The starting design is a 124-residue nanobody directed at the acyl-coenzyme A thioesterase THEM4 from Percomorphaceae, possibly a single domain of that enzyme. Every structure and binding effect here is a prediction, since none of these binders has been made or tested.

Target: MSMGGAIATMIDTVTGTHATFLSGPVMTANLNINYRRPIPLGSTVLLESSLEKKEGRKTFITCRVTSTDGSKLHTETSALFLSITASHLLGG

Starting nanobody: QVQLQESGGGLVQAGESLRLSCAASGGTSSIYRMGWFRQAPGKEREFVASISRRGRPDYAMDFVKGRFTISRDNSKNTLYLQMNSLKPEDTAVYYCAAEVTDYSSGYFGFTRYWGQGTQVTVSS

Predicted starting complex, target first:
């Protein structure tokens, strides 16, 4: 059994928080997750996100999910976030 | 509660170097990511560089990457920004930020803390 739904939520949180750190409040515009290898229940995995580039209001983040020693690649993600205007900050 | 204190700012001439430091205290074992931001008068605060707990850096632009180097010393809970070849355009208040893991709401998340800033002024 895979953790596909749960891992997708973790990926969105990790990449979104990374984007918020870099660019302030953002919204997810695209989250493209490529599942390479099933994650067994009870497994521990490592999520590592990186800034790919920033272009205007766009922040592109990649994320890899691997086994803890890095030897097994479970997912690769490309994520796009859009910066929110100052008026949207008050809305949450 | 994480507290951040920047130091190392000052007045320098164009072409010179400065090294900024940010000492972290309180709950520092939970710090996931630290970074530097800057705010020039009349402008919005902008991202400069960040570094993960594992030491992976992000830089805002290639020209920042070529002149600025971020590093951290986990044993001292201190973040550094080495700024070389400074230009008047680098004049700003530089802020340290730290992102810590936060489970206090019952969910996995992150909380960000900010320092009070250190002024860097580069004269021509």
């Amino acid at each position: 059994m895979s953790m596909g739904g749960a891992i997708a939520t973790m990926i969105d949180t990790v990449t979104g928080t990374h984007a918020t750190f870099l660019s302030g409040p953002v919204m997810t515009a695209n989250l493209n997750i490529n599942y390479r290898r099933p994650i067994p229940l009870g497994s521990t995995v490592l999520l590592e996100s990186s800034l790919e580039k920033k272009e205007g209001r766009k922040t592109f983040i990649t994320c890899r999910v691997t086994s803890t020693d890095g030897s097994k690649l479970h997912t690769e993600t490309s994520a796009l976030f859009l910066s929110i205007t100052a008026s949207h900050l008050l809305g949450g | 509660q994480v507290q951040l204190q920047e130091s190392g700012g000052g007045l320098v001439q164009a072409g010179e170097s400065l090294r900024l430091s940010c000492a972290a205290s309180g709950g520092t074992s939970s710090i996931y990511r630290m970074g530097w931001f800057r705010q020039a008068p009349g402008k919005e605060r902008e991202f400069v560089a960040s570094i993960s707990r594992r030491g992976r850096p992000d830089y805002a632009m290639d020209f920042v990457k070529g002149r600025f180097t971020i590093s951290r010393d986990n044993s001292k809970n201190t973040l550094y920004l080495q700024m070389n070849s400074l230009k008047p355009e680098d004049t700003a208040v530089y802020y340290c930020a730290a992102e810590v893991t936060d489970y206090s709401s019952g969910y996995f998340g992150f909380t960000r803390y900010w320092g009070q800033g250190t002024q860097v002024t580069v004269s021509s």

Numbering runs sequentially along each chain rather than by an antibody scheme, and residues belong to the nanobody unless marked as the target's.

The nanobody sits against a target helix and a neighbouring strand. Target Phe21 is surrounded by Arg33 of CDR1, framework Phe37, Ser50 of CDR2, and Ala97, Glu99 and Arg112 of CDR3. Arg33 and Asp58 hydrogen-bond to target His18, while Phe47, Phe108 and Phe110 rest on target Leu22, Thr13 and Thr17, respectively. Each round modifies the template, the best design so far.

Round 1 makes R56T/T101P, and the prediction classes it as roughly affinity-neutral. In CDR2, Arg56 hydrogen-bonds to target Ser50, whereas the shorter Thr56 bonds to target Glu48, plausibly an even trade. Position 101 in CDR3 has no lasting contact either way. The starting design remains the template.

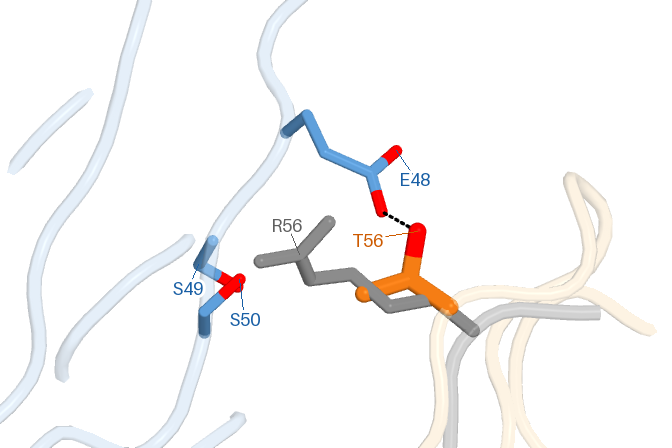
R56T beside target Glu48, Ser49 and Ser50, with the old side chain gray, the new one orange and target residues blue. Throughout, dashed lines are the polar contacts of just the one model drawn; some don't hold up in repeat predictions, and the text doesn't count them.

For this binder, round 2's R33E/R56F is expected to hinder binding severely. The variant has no reliable pose, so only the old contacts offer clues. Glu33 reverses the charge of a side chain that lies against target His18 and Phe21, and Phe56 cannot hydrogen-bond to target Ser50. Either could be responsible.

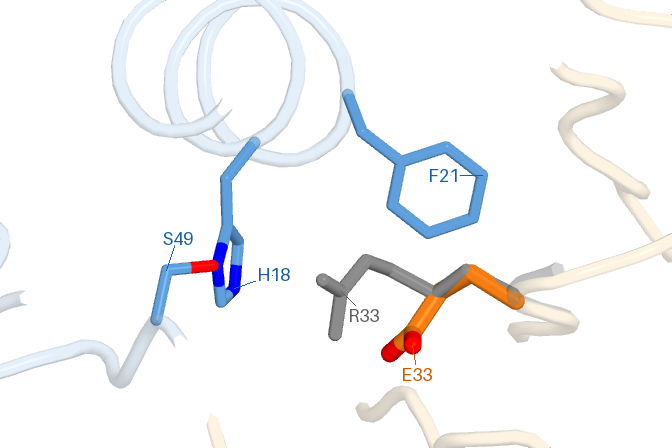
R33E, overlaid on the template's pose, with target His18, Phe21 and Ser49.

In round 3, Y32L/R33K is predicted to reduce affinity sharply relative to the template. Again no placement is trustworthy. Tyr32 in CDR1 only grazes target Leu47, so suspicion falls on Lys33, which keeps the charge but lacks arginine's flat, hydrogen-bonding guanidinium group. The pair does not separate the two effects.

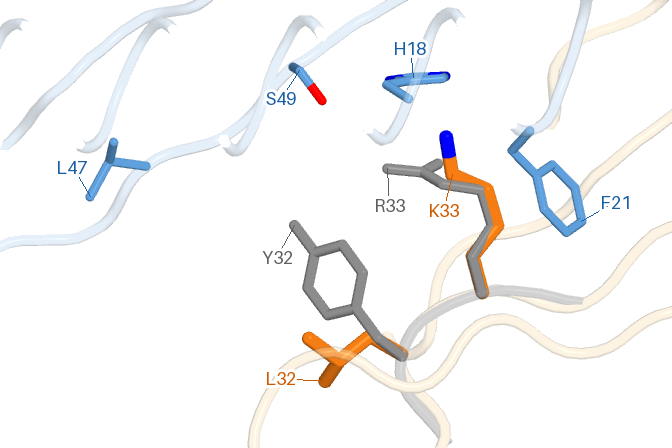
Y32L/R33K, overlaid on the template's pose, with target His18, Phe21, Leu47 and Ser49.

Introduced in round 4, Y59S/E99R greatly improves predicted binding. Glu99 only packs against target Phe21, while the longer Arg99 also hydrogen-bonds to target Thr20 and the backbone of target Thr17. Position 59 in CDR2 just brushes target Leu51 before and after. Elsewhere, Phe37 gains target Leu22, and Phe47 and Met61 reach target Lys54. The new bonds may help, but neither replacement can take the credit alone. This variant becomes the template.

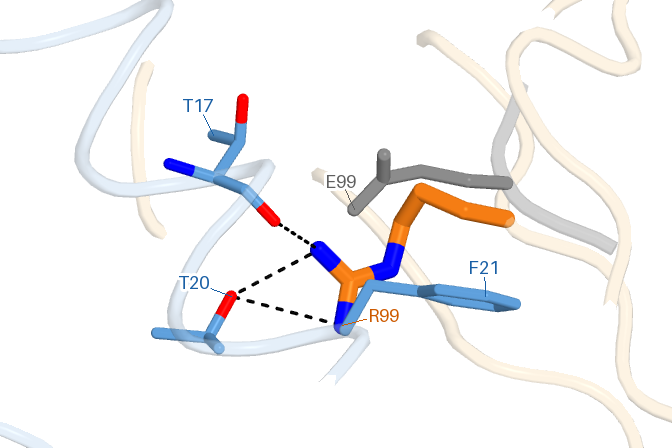
E99R with target Thr17, Thr20 and Phe21.

Round 5's A97I/A98F pushes predicted binding steeply downward. Ala97 sits against target Phe21 and Ala98 hardly meets it. With both enlarged, no dependable pose emerges, perhaps because the base of CDR3 has little room beside that ring.

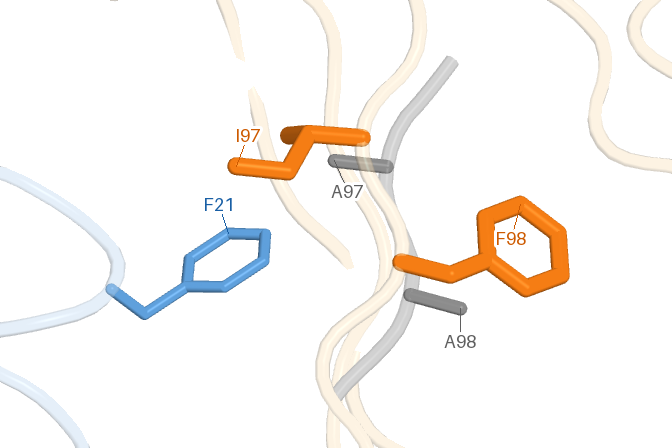
A97I/A98F with target Phe21.

Round 6 makes R56T/R99E, which is classed as affinity-enhancing in the prediction. Thr56 gives up Arg56's salt bridge to target Glu48 and hydrogen bond to target Ser50. The restored Glu99 packs against target Thr17 and Phe21 without arginine's hydrogen bonds. The pose shifts: Tyr32 meets target Val14, Arg33 bonds to the backbone of target Ser49, and Phe47 reaches target Phe21, while some contacts with target Leu22, Leu51 and Lys54 go. The gain may therefore come from a better overall seating. This becomes the template, carrying Thr56 and Ser59.

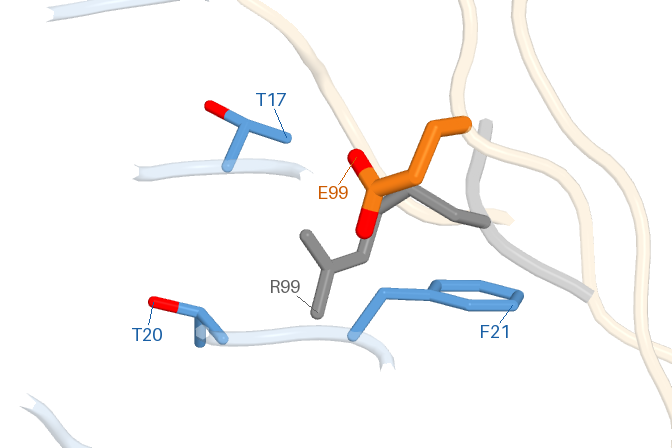
R99E with target Thr17, Thr20 and Phe21.

Round 7's S59M/F108S is expected to be a major hindrance to binding. Phe108 covers Met10, Thr13 and Val14 on the target helix, whereas Ser108 scarcely reaches target Thr13. Met59 adds only a glancing touch on target Leu51. Lost hydrophobic cover is the likely cost, and new backbone bonds from Asp58 and Arg112 do not make up for it.

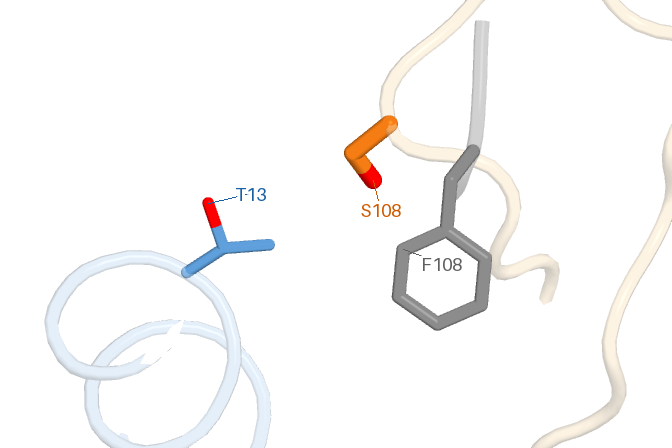
F108S near target Thr13, with the template overlaid on the variant's pose.

In round 8, T101P/R112P is predicted to leave affinity far below the template's. Position 101 still makes no stable contact, but Pro112 loses Arg112's packing against target Phe21, as does Phe47 elsewhere. Since Pro101 appears in the neutral pair of round 1, Pro112 is the likelier culprit, possibly by also constraining the loop.

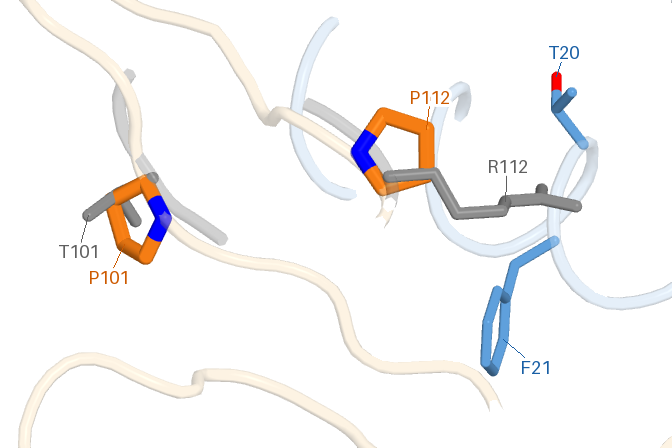
T101P/R112P with target Thr20 and Phe21.

When round 9 introduces T56I/R112E, modelled binding is badly impaired. Ile56 skims target Glu48, where Thr56 has no regular partner, and Glu112 still lies against target Phe21. Phe47 loses that ring and Asp58 loses target Leu22. The charge reversal may unsettle the fit, though the contacts do not establish this.

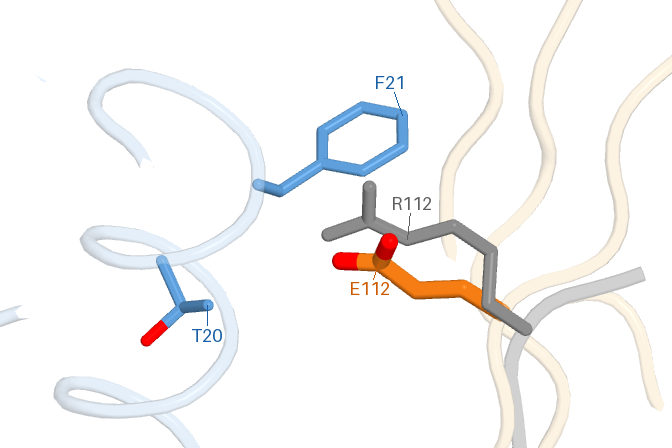
R112E with target Thr20 and Phe21.

Round 10's R54L/D58T sends computed binding a long way down. In the template's CDR2, Arg54 packs against target Glu48 and forms a salt bridge with it, while Asp58 hydrogen-bonds to target His18 and touches target Leu22 and Leu51. Both charges are removed, and the variant finds no convincing pose.

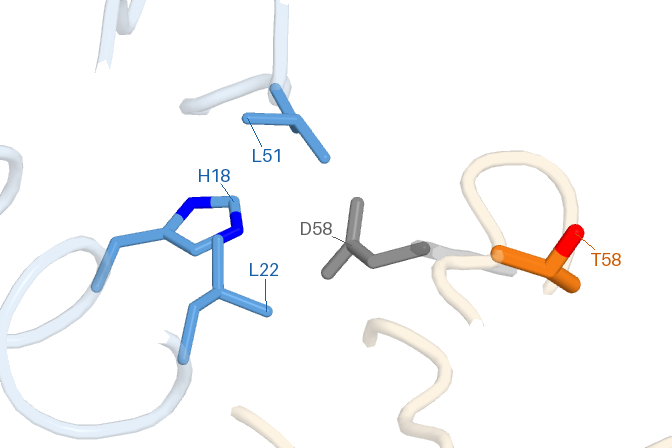
D58T, overlaid on the template's pose, with target His18, Leu22 and Leu51.

Round 11 makes R54S/A97Q, predicted to be strongly affinity-reducing. The pose is again too uncertain to read. Serine cannot form the salt bridge to target Glu48, and glutamine puts a larger, polar group where Ala97 meets target Phe21. Both may contribute.

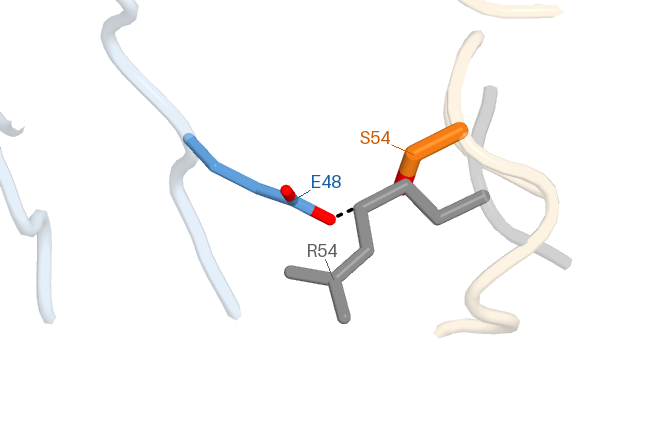
R54S with target Glu48.

For this nanobody, round 12's M34I/F110M is expected to hinder binding greatly. Position 34 in CDR1 stays at the fringe of target Phe21. Phe110 spans target Thr13, Val14 and Thr17, but Met110 keeps only the last, and Asp58 loses its packing too. A flexible chain probably covers this helix less well than a broad ring.

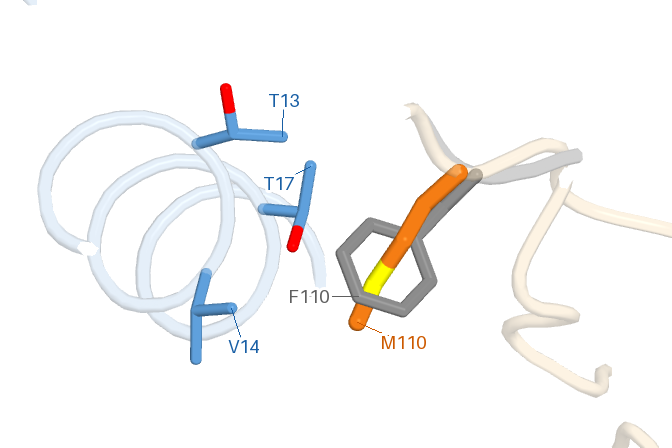
F110M with target Thr13, Val14 and Thr17.

Compared with the template, round 13's R33Y/R54K is predicted to reduce affinity substantially. Like arginine, Tyr33 hydrogen-bonds to target His18 and Ser49 and packs against target His18 and Phe21. Lys54 keeps the salt bridge to target Glu48 but not the packing. Such modest changes do not explain so large a drop.

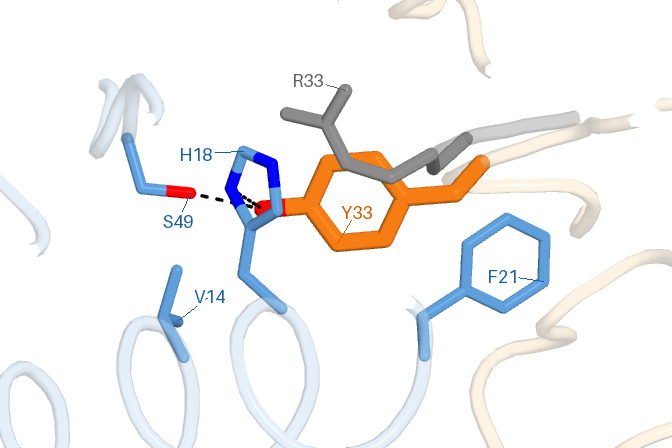
R33Y with target Val14, His18, Phe21 and Ser49.

Introducing R33Y/R112K in round 14 heavily impairs predicted binding. Lys112 retains the contact with target Phe21, while Tyr33 loses it but still bonds to target His18 and Ser49. Tyr33 is common to this round and the previous one, which suggests it substitutes poorly for arginine, although it is never tried alone.

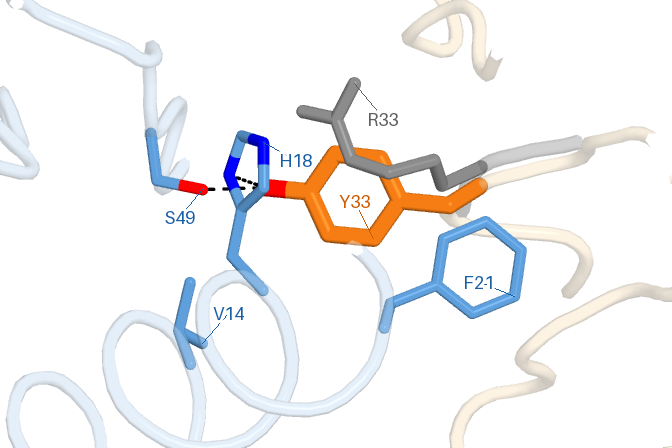
R33Y with target Val14, His18, Phe21 and Ser49.

In round 15, A97F/G109S drives expected binding sharply downward. Phe97 still meets target Phe21, and position 109 in CDR3 trades a faint touch on target Thr13 for one on target Met10. The pose moves, with Tyr32 and Ser52 gaining strand contacts as Arg33 and Ser50 come off target Phe21. The added bulk may displace the ring's other partners, consistent with rounds 5 and 11.

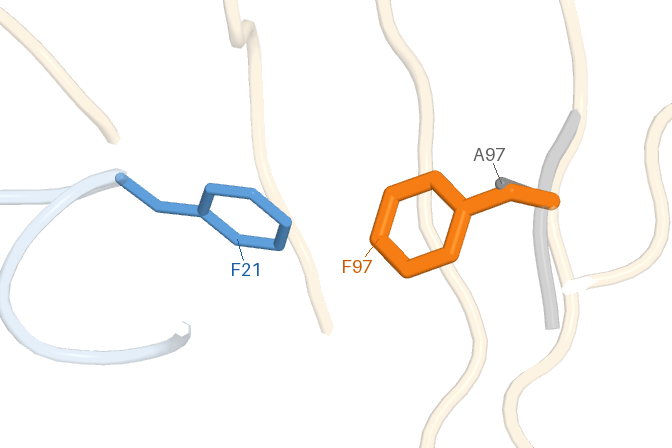
A97F near target Phe21, with the template overlaid on the variant's pose.

Round 16 makes R54Q/F108Y, which the prediction classes as greatly affinity-reducing. Neutral Gln54 loses the salt bridge and hardly reaches target Glu48. Tyr108 only brushes target Thr13 and Thr17, abandoning phenylalanine's packing along the helix, and Phe110 also slips off target Thr13. The added hydroxyl may suit this largely nonpolar patch poorly, but the lost charge could matter as much.

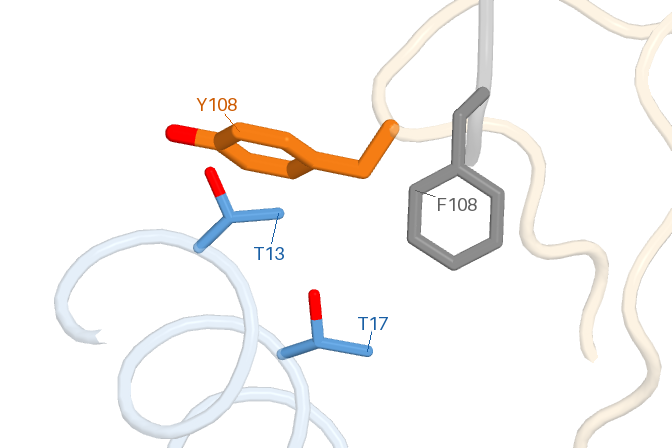
F108Y near target Thr13 and Thr17, with the template overlaid on the variant's pose.

For this binder, round 17's Y32S/S50L is predicted to hinder binding severely. The template's Tyr32 packs against target Val14 and hydrogen-bonds to target Ser49, a span too long for serine. Leu50 may meanwhile crowd target Phe21, which the small Ser50 touches. No credible pose is available to distinguish these explanations.

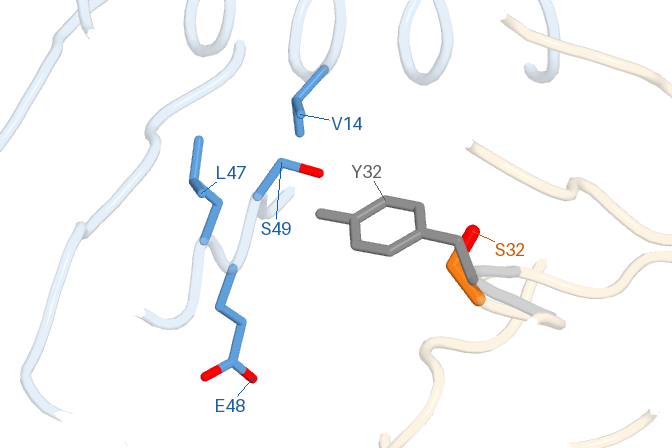
Y32S, overlaid on the template's pose, with target Val14, Leu47, Glu48 and Ser49.

The best design overall is the template from round 6, which differs from the start only by R56T/Y59S. Its predicted binding is far better than the starting design's, and its modelled interface is moderately confident.

Final nanobody: QVQLQESGGGLVQAGESLRLSCAASGGTSSIYRMGWFRQAPGKEREFVASISRRGTPDSAMDFVKGRFTISRDNSKNTLYLQMNSLKPEDTAVYYCAAEVTDYSSGYFGFTRYWGQGTQVTVSS

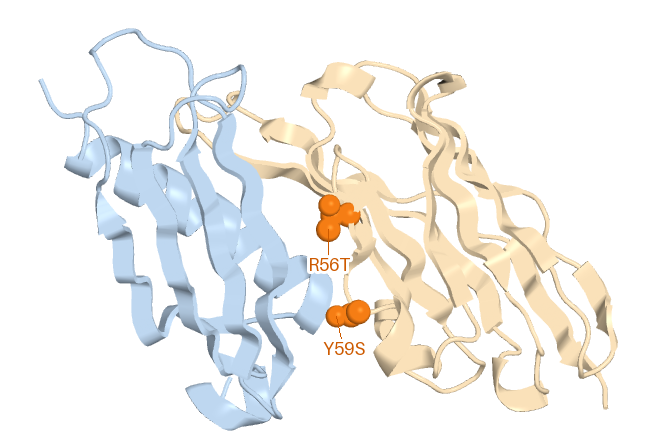
The final complex, with the target pale blue, the binder pale orange and the side chains changed by R56T/Y59S as orange spheres.

The predictions favor a binder that encloses target Phe21, using aromatic Phe37 and Phe47, the long side chains of Arg33, Glu99 and Arg112, and small residues at 50 and 97. Along target Met10, Thr13, Val14 and Thr17, they favor phenylalanine at 108 and 110. The polar anchors are Arg33 and Asp58 at target His18, Tyr32 and Arg33 at target Ser49, and Arg54 at target Glu48. Small polar residues suit 56 and 59, although neither holds the target directly.

Because replacements come in pairs, these preferences are inferences. They argue against bulk at 50 or 97, smaller or more polar residues at 108 and 110, and replacing Arg33, Arg54 or Arg112, even with lysine. Extra hydrogen bonds alone are a poor guide, as the predictions tend to favor keeping the packing around the target helix intact.